# A helical minibinder against an MPN domain protein

The target was an MPN domain-containing protein from Chloroflexota: MLIISKKTAEEIIKHARDDIPNECCGILAGTENLVRGHWRVSNAEASPYRYRMDPKEFLNVNYVVEENNWEILAFYHSHTKTEAYPSDTDVRLARLVDWPGAYYLLVSLMSPESPVIRGFCITDNGVDEITIEIR

The starting design was an 83-residue minibinder: MEAEIDEEEEEKVEEMFKPIVMFWAKQLWVYMEEEAEEKGGDSDDEDDEEEEEEFEEEIEETYEEAEEILLEDYVEHKRRRAQ

Here is the predicted structure of the unmutated complex.
Amino acid sequence: MLIISKKTAEEIIKHARDDIPNECCGILAGTENLVRGHWRVSNAEASPYRYRMDPKEFLNVNYVVEENNWEILAFYHSHTKTEAYPSDTDVRLARLVDWPGAYYLLVSLMSPESPVIRGFCITDNGVDEITIEIR
Amino acid sequence: MEAEIDEEEEEKVEEMFKPIVMFWAKQLWVYMEEEAEEKGGDSDDEDDEEEEEEFEEEIEETYEEAEEILLEDYVEHKRRRAQ
Repeated sequence: MLIISKKTAEEIIKHARDDIPNECCGILAGTENLVRGHWRVSNAEASPYRYRMDPKEFLNVNYVVEENNWEILAFYHSHTKTEAYPSDTDVRLARLVDWPGAYYLLVSLMSPESPVIRGFCITDNGVDEITIEIR
Repeated sequence: MEAEIDEEEEEKVEEMFKPIVMFWAKQLWVYMEEEAEEKGGDSDDEDDEEEEEEFEEEIEETYEEAEEILLEDYVEHKRRRAQ
């Protein structure tokens, strides 16, 4: 389970819309299962089909995470034309990266008027959807 | 005043960079594998080995470039906070 504020959910959706036609990506951090901070990260692929987080921006997020004694809780990226479910490529990346305790959030704009956020735990054993609680 | 980071600080900073640089390199790795698969996969063993070596060299180069970029950014970040 991951707990995010209504404002954070709205900002993630706005980020995905702002970056069309390209995929957006970003980072959520906090304590235990409560997100306390969120950051947009530039997509260095600049692509509607792929994302790659800018490492300088990632490093700067990490400064803030360390200063607050938080953990990275999730990475997010958008799908501009497909559902909010990890692709085969997303699964391979998540398994290879294996970031401790991190979830993967997908924002789908397949239906632009009805954006969808879903979250997943991705391991060698498969993809399990998590509950996202919006408060 | 401009001060270089010392050897001890550099080691700590490299440990902070490592997971970020690995993420960056692993994203490239996954995309390059995907492109190789699209090219039709099941060719002669010798050709596959040569491509794999070039691929691994490219990954190592991207890793080293990212570390260098992050170190430069860290030094600049330190300068700004010192002003």

The site combined an apolar patch, formed by target M53, P55, F58, L59, F75, V97 and W99, with a more polar region around the R50–R52 loop and the helix carrying T89 and R92. Binder helix 1 ran across both, presenting I20, F23 and W24 to the apolar side and Q27, Y31 and several glutamates to the polar side. Binder helix 2 lay against target K56, L59 and Y63.

All structures and effects described here were computed, and binding was never measured. Each candidate was compared with the parent sequence, meaning the best design up to that point, and its mutations were kept only if it surpassed that parent.

## Helix 2 and the middle of helix 1

The first candidate, D73L in binder helix 2, was predicted to impair binding. The aspartate had packed against target K56, and leucine kept that contact while also reaching L59. Binder E33 gained a salt bridge to target R92, but the backbone hydrogen bond between binder W24 and target R52 disappeared, as did the packing of binder W29 and L70 on target L96 and P55, respectively. The added apolar contact apparently did not compensate for these losses.

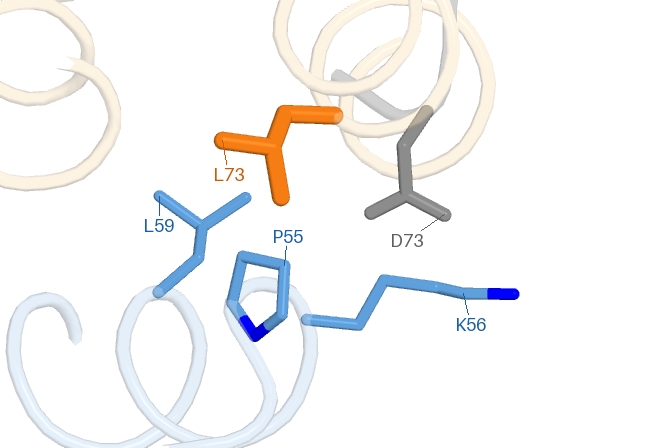
D73L near target P55, K56 and L59, with the old binder laid onto the new pose and the old side chain in gray, the new one in orange and target residues in blue. These views use one predicted model apiece and draw its polar contacts as dashes; the description keeps to bonds found in a majority of the models.

Combining F23I and Q27D severely impaired predicted binding. In the parent, binder F23 sat among target M53, F58, F75, V97 and W99, while binder Q27 hydrogen-bonded to the backbone of target Y51 and M53. No reliable bound arrangement emerged for the candidate. Isoleucine might have underfilled the pocket, and aspartate is shorter than glutamine and lacks its hydrogen-bond donor, but the two effects could not be separated.

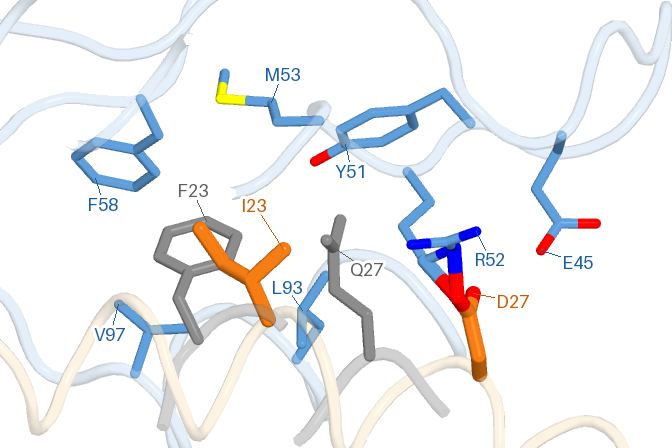
F23I and Q27D, shown with target Y51, R52, M53, F58, L93 and V97.

F17A together with E34V was predicted to weaken binding. Binder F17 had rested on target L59, which alanine only grazed. Binder E34 had formed a salt bridge with target R50 and a hydrogen bond with T89, whereas valine could only pack on T89. The backbone bond from binder W24 to target R52 was also lost. Either mutation could have contributed.

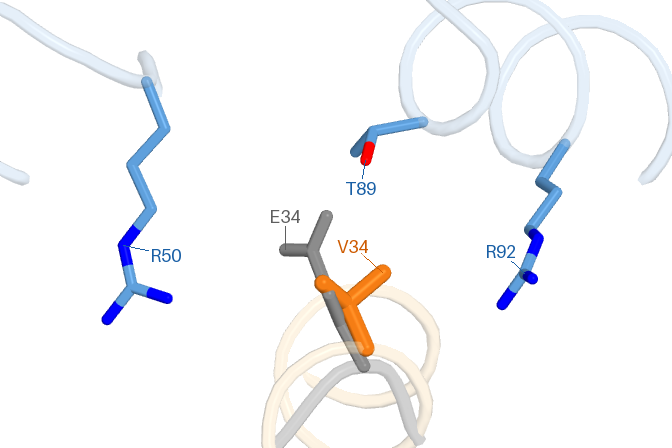
E34V beside target R50, T89 and R92.

On its own, Q27K caused a large drop in predicted binding. The glutamine had packed against target R52 and L93 besides bonding to the loop backbone, but with lysine the binder could not be placed with confidence. An amide both donates and accepts hydrogen bonds, which suits exposed backbone groups. Lysine only donates, and it would probably have brought a positive charge close to target R52.

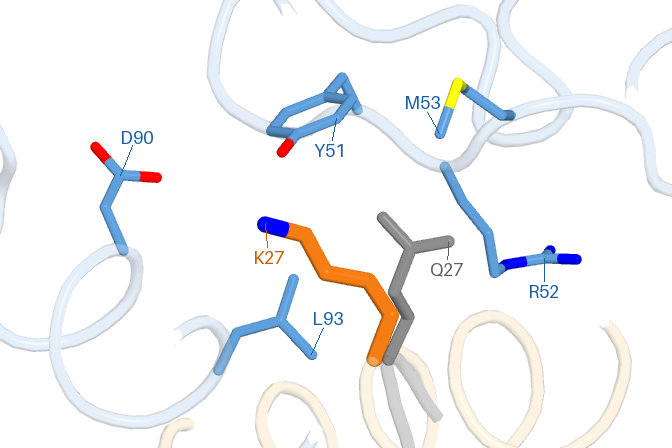
Q27K among target Y51, R52, M53, D90 and L93.

## The apolar patch and the adjoining loop

The candidate carrying I20L and R81P was predicted to bind far less well, and its position on the target was uncertain. Binder I20 had nestled against target P55, F58, L59 and N62, while binder R81 lay at the margin, just brushing target E67. Leucine preserves the volume of isoleucine but moves its branch point, and proline could have disturbed the end of helix 2. This candidate did not distinguish those explanations.

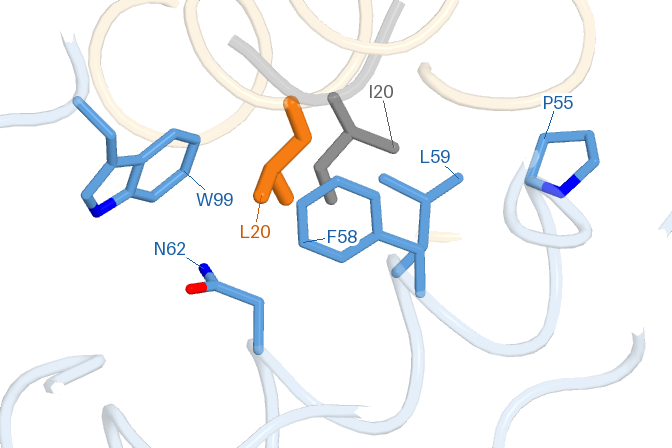
I20L against target P55, F58, L59, N62 and W99.

A severe impairment was also predicted for Y31F with Y74K. Phenylalanine at binder position 31 still packed on target E45, R50 and T89 and additionally met R52, but without a hydroxyl it lost the hydrogen bond to the Y51 backbone. Lysine at binder position 74 scarcely reached target Y63, on which the tyrosine had packed. Binder M16 also left target L59, and the salt bridge from binder E34 to target R50 broke. The damage thus involved both helices and could not be assigned to one mutation.

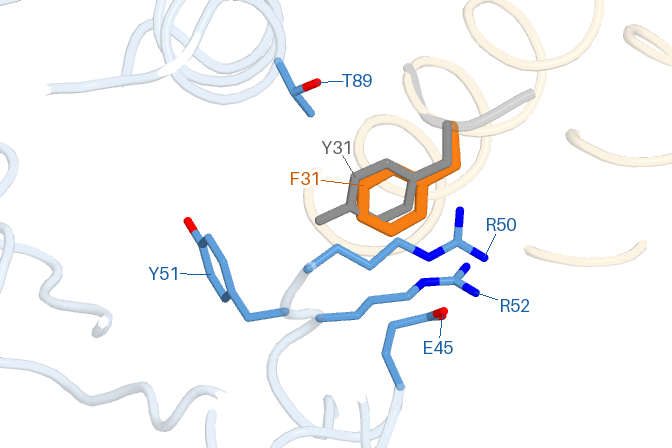
Y31F with target E45, R50, Y51, R52 and T89.

Q27P and L28D, made together, were predicted to impair binding greatly. Proline gave up the glutamine's hydrogen bonds and packed on target L96 instead, while aspartate lost the contact that binder L28 had made with target R52. The interface rearranged: binder F23 left target W99, met L93 and formed a backbone-to-backbone bond with M53, and binder A25 gained a backbone bond to target R52. Binder M16 and W24 lost target Y63 and M53, respectively. A proline in mid-helix may have distorted the binding face.

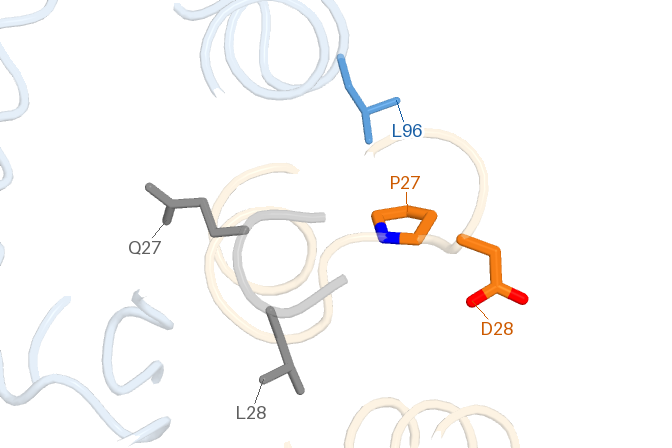
Q27P and L28D near target L96, with the old binder laid onto the new pose.

With Q27Y and E37Y, predicted binding again fell sharply, and no dependable complex was obtained. The first mutation put a bulky ring where the binder's amide had met the backbone of target Y51 and M53. The second removed the acid that had paired with target R92. Losing the amide was a plausible cause, given Q27K, although the missing salt bridge may also have mattered.

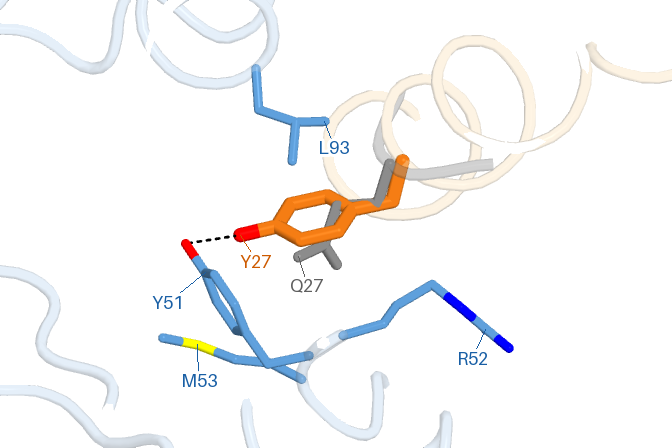
Q27Y beside target Y51, R52, M53 and L93.

Pairing I20V with Y31Q was predicted to be highly detrimental to binding, leaving no trustworthy pose. Valine shortened the binder side chain that had packed against target P55, F58 and L59. Glutamine replaced the ring that had lain against target R50 and held a hydroxyl to the Y51 backbone. Both mutations may have left space unfilled.

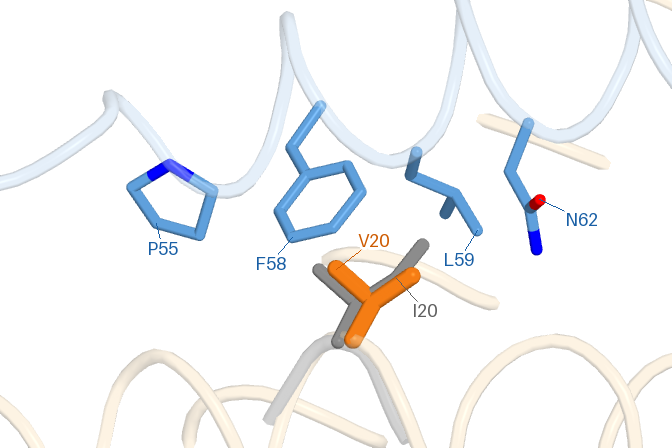
I20V near target P55, F58, L59 and N62.

Q27W accompanied by R81K strongly impaired predicted binding, and the model could not settle on a placement. R81K conserved the charge of a peripheral binder residue, so suspicion fell mainly on the tryptophan, although it was not tested alone. Like the other replacements for binder Q27, it could not reproduce the compact donor and acceptor arrangement that had matched the target loop.

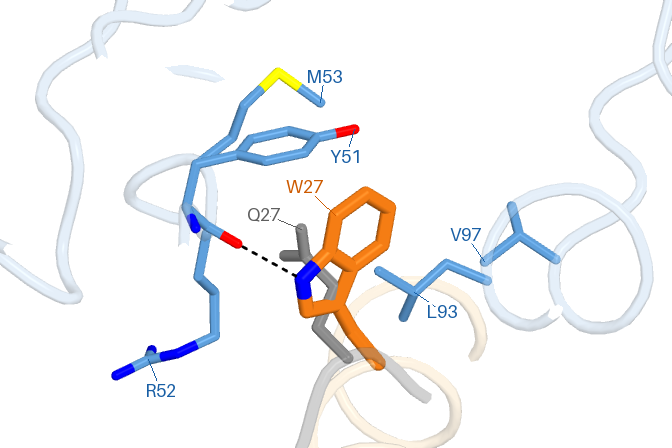
Q27W among target Y51, R52, M53, L93 and V97.

The single mutation I20M was enough to cause a large predicted loss of binding, again without a credible pose. Methionine is apolar, but longer and more flexible than isoleucine. Together with the leucine and valine candidates, this suggested that the surface formed by target P55, F58 and L59 required a particular shape as well as hydrophobicity.

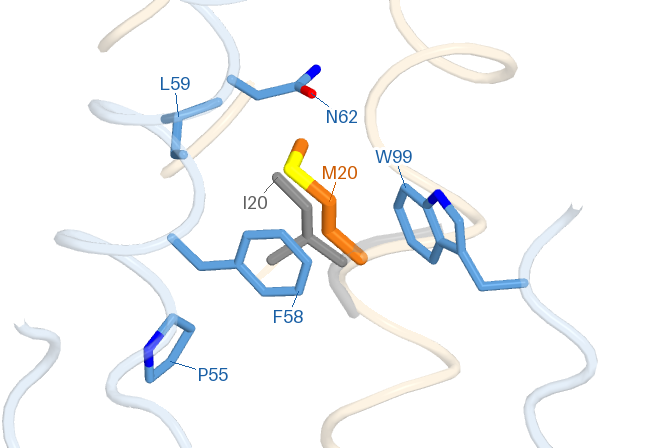
I20M against target P55, F58, L59, N62 and W99.

## Around target Y51 and R52

T62I, in binder helix 2, was predicted to impair binding. The threonine had only skirted target R52, and isoleucine made no persistent contact with the target. The wider change involved binder W24, which lost its packing on target A44 and M53 and its backbone bond to R52. Position 62 therefore seemed to influence how the neighbouring helix met the target.

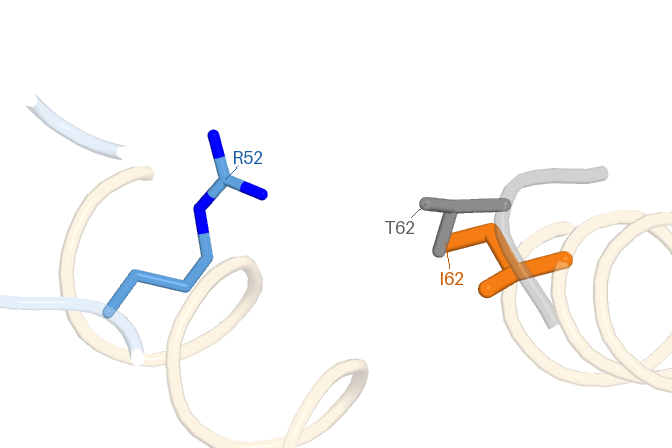
T62I near target R52.

Although F23Y added only a hydroxyl, it was predicted to impair binding severely. The ring still touched target M53, F58, F75, V97 and W99 and gained a hydrogen bond to Y51, while binder L28 lost contact with target R52. These contacts hardly explained so large an effect. One possibility was that burying a polar group in this apolar pocket cost more than the new bond returned.

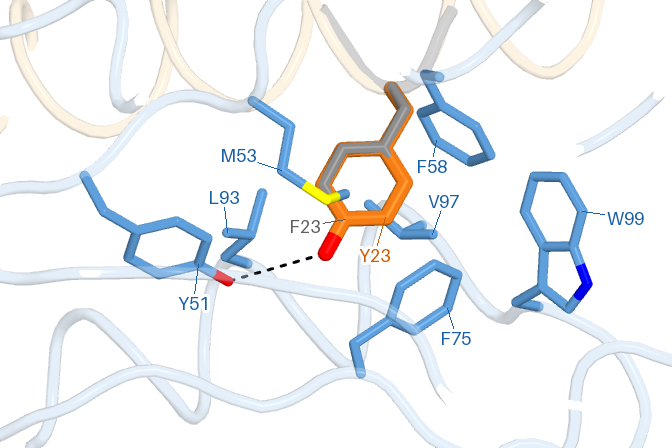
F23Y surrounded by target Y51, M53, F58, F75, L93, V97 and W99.

For F17Y with Y31M, the prediction was weaker binding. Tyrosine at binder position 17 made only glancing contact with target L59. Methionine at binder position 31 retained packing on target E45 and R50 but lost T89 and the bond to the Y51 backbone. Binder M16 gained a backbone bond to target N62 and binder V30 reached target T89, while binder W29 left target L96. Every replacement of binder Y31 had removed its hydroxyl, but each had come with a second mutation.

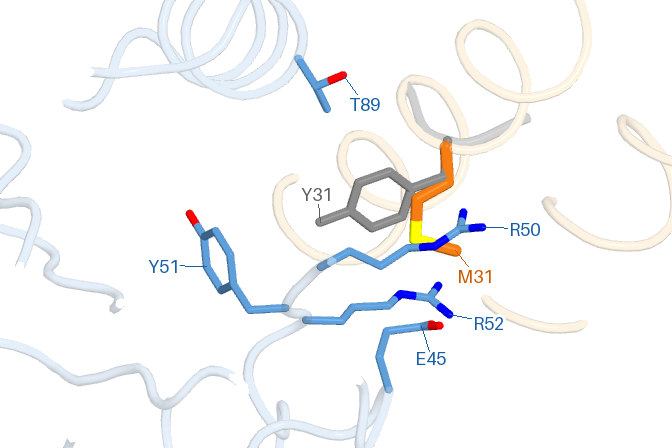
Y31M beside target E45, R50, Y51, R52 and T89.

## The flanks of the interface

V30A was predicted to improve binding, and this candidate became the parent sequence. Like valine, alanine packed on target R92 and L93, and binder E33 now packed against R92 and formed a salt bridge with it. Binder L28, Y31 and Y74 lost contacts with target R52, E45 and Y63, respectively. Alanine favors helices more than valine does, and its smaller size may have eased the fit against the target helix. The salt bridge was probably not the whole explanation, since it had also appeared with D73L.

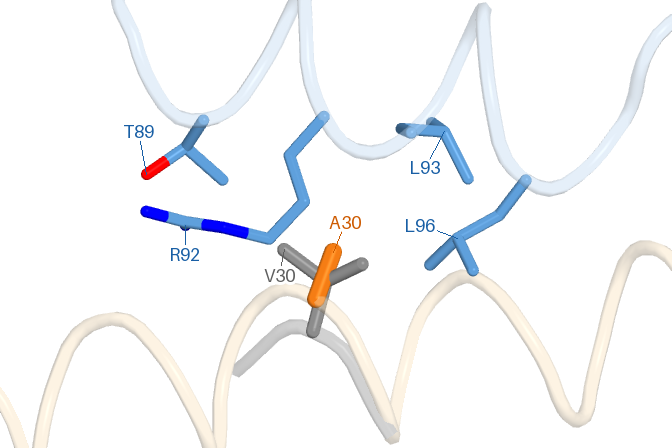
V30A facing target T89, R92, L93 and L96.

Introduced into this new parent, T62W caused a large impairment of predicted binding. Binder T62 had by then formed a hydrogen bond to target R52, whereas tryptophan found no lasting contact with the target. Binder I20, L28 and Y74 regained target N62, R52 and Y63, but binder W24 lost the same contacts as with T62I. Both results suggested that a larger, more hydrophobic residue here unsettled W24.

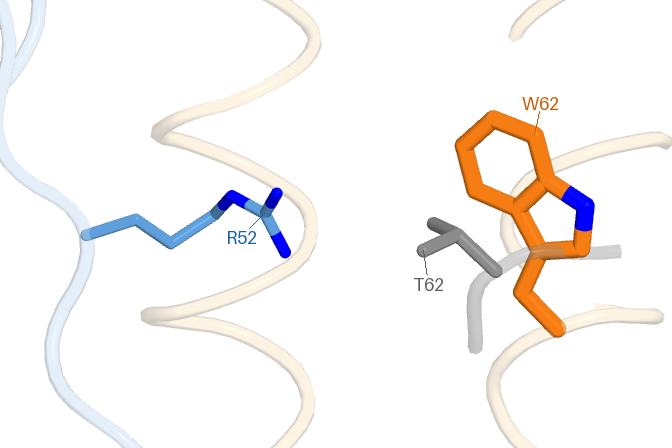
T62W near target R52.

G40R and D73H, added to the V30A parent, were predicted to improve binding and were retained. Neither glycine nor arginine at binder position 40 engaged the target steadily, although arginine might have stabilized helix 1. Histidine at binder position 73 kept the packing on target K56 and added a hydrogen bond to N60, which leucine could not have supplied. The salt bridge from binder E33 to target R92 was lost. The new hydrogen bond offered a plausible explanation, but neither mutation was tested alone.

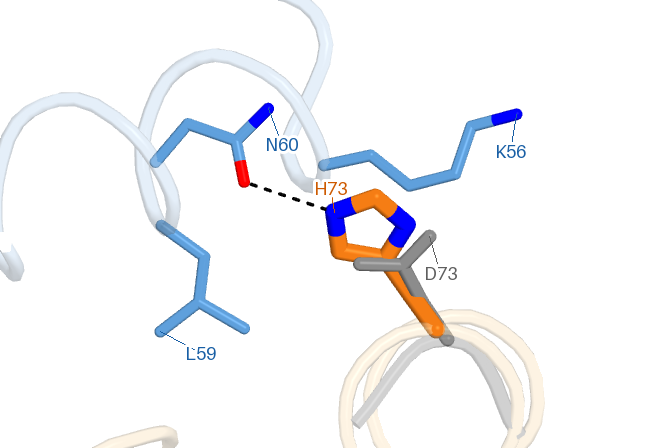
D73H with target K56, L59 and N60.

## The interface as a whole

The best design carried V30A, G40R and D73H, had a confidently modelled interface, and was predicted to bind far better than the starting design.

Its sequence was: MEAEIDEEEEEKVEEMFKPIVMFWAKQLWAYMEEEAEEKRGDSDDEDDEEEEEEFEEEIEETYEEAEEILLEHYVEHKRRRAQ

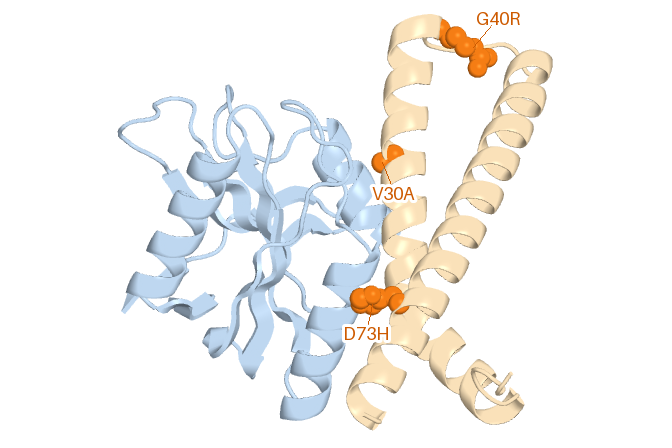
The final complex, with the target in pale blue, the binder in pale orange and side chains that differ from the start as orange spheres.

The predictions favored an interface carried by binder helix 1, with isoleucine at position 20 against target P55, F58 and L59, phenylalanine at 23 in the apolar pocket, and glutamine at 27 bonding to the backbone of target Y51 and M53. Binder W24 was never mutated, but its hold on the target loop loosened in several weaker candidates. Less direct evidence supported keeping binder F17 on target L59, Y31 at the target Y51 backbone, and E34 and E37 opposite target R50 and R92.

On the flanks, the predictions favored a small residue at binder position 30, threonine at 62 and, in combination with R40, a histidine at 73 able to reach target N60. They argued against reshaping binder I20, adding a hydroxyl to F23, replacing the Q27 amide, or placing larger hydrophobic side chains at position 62 or leucine at 73.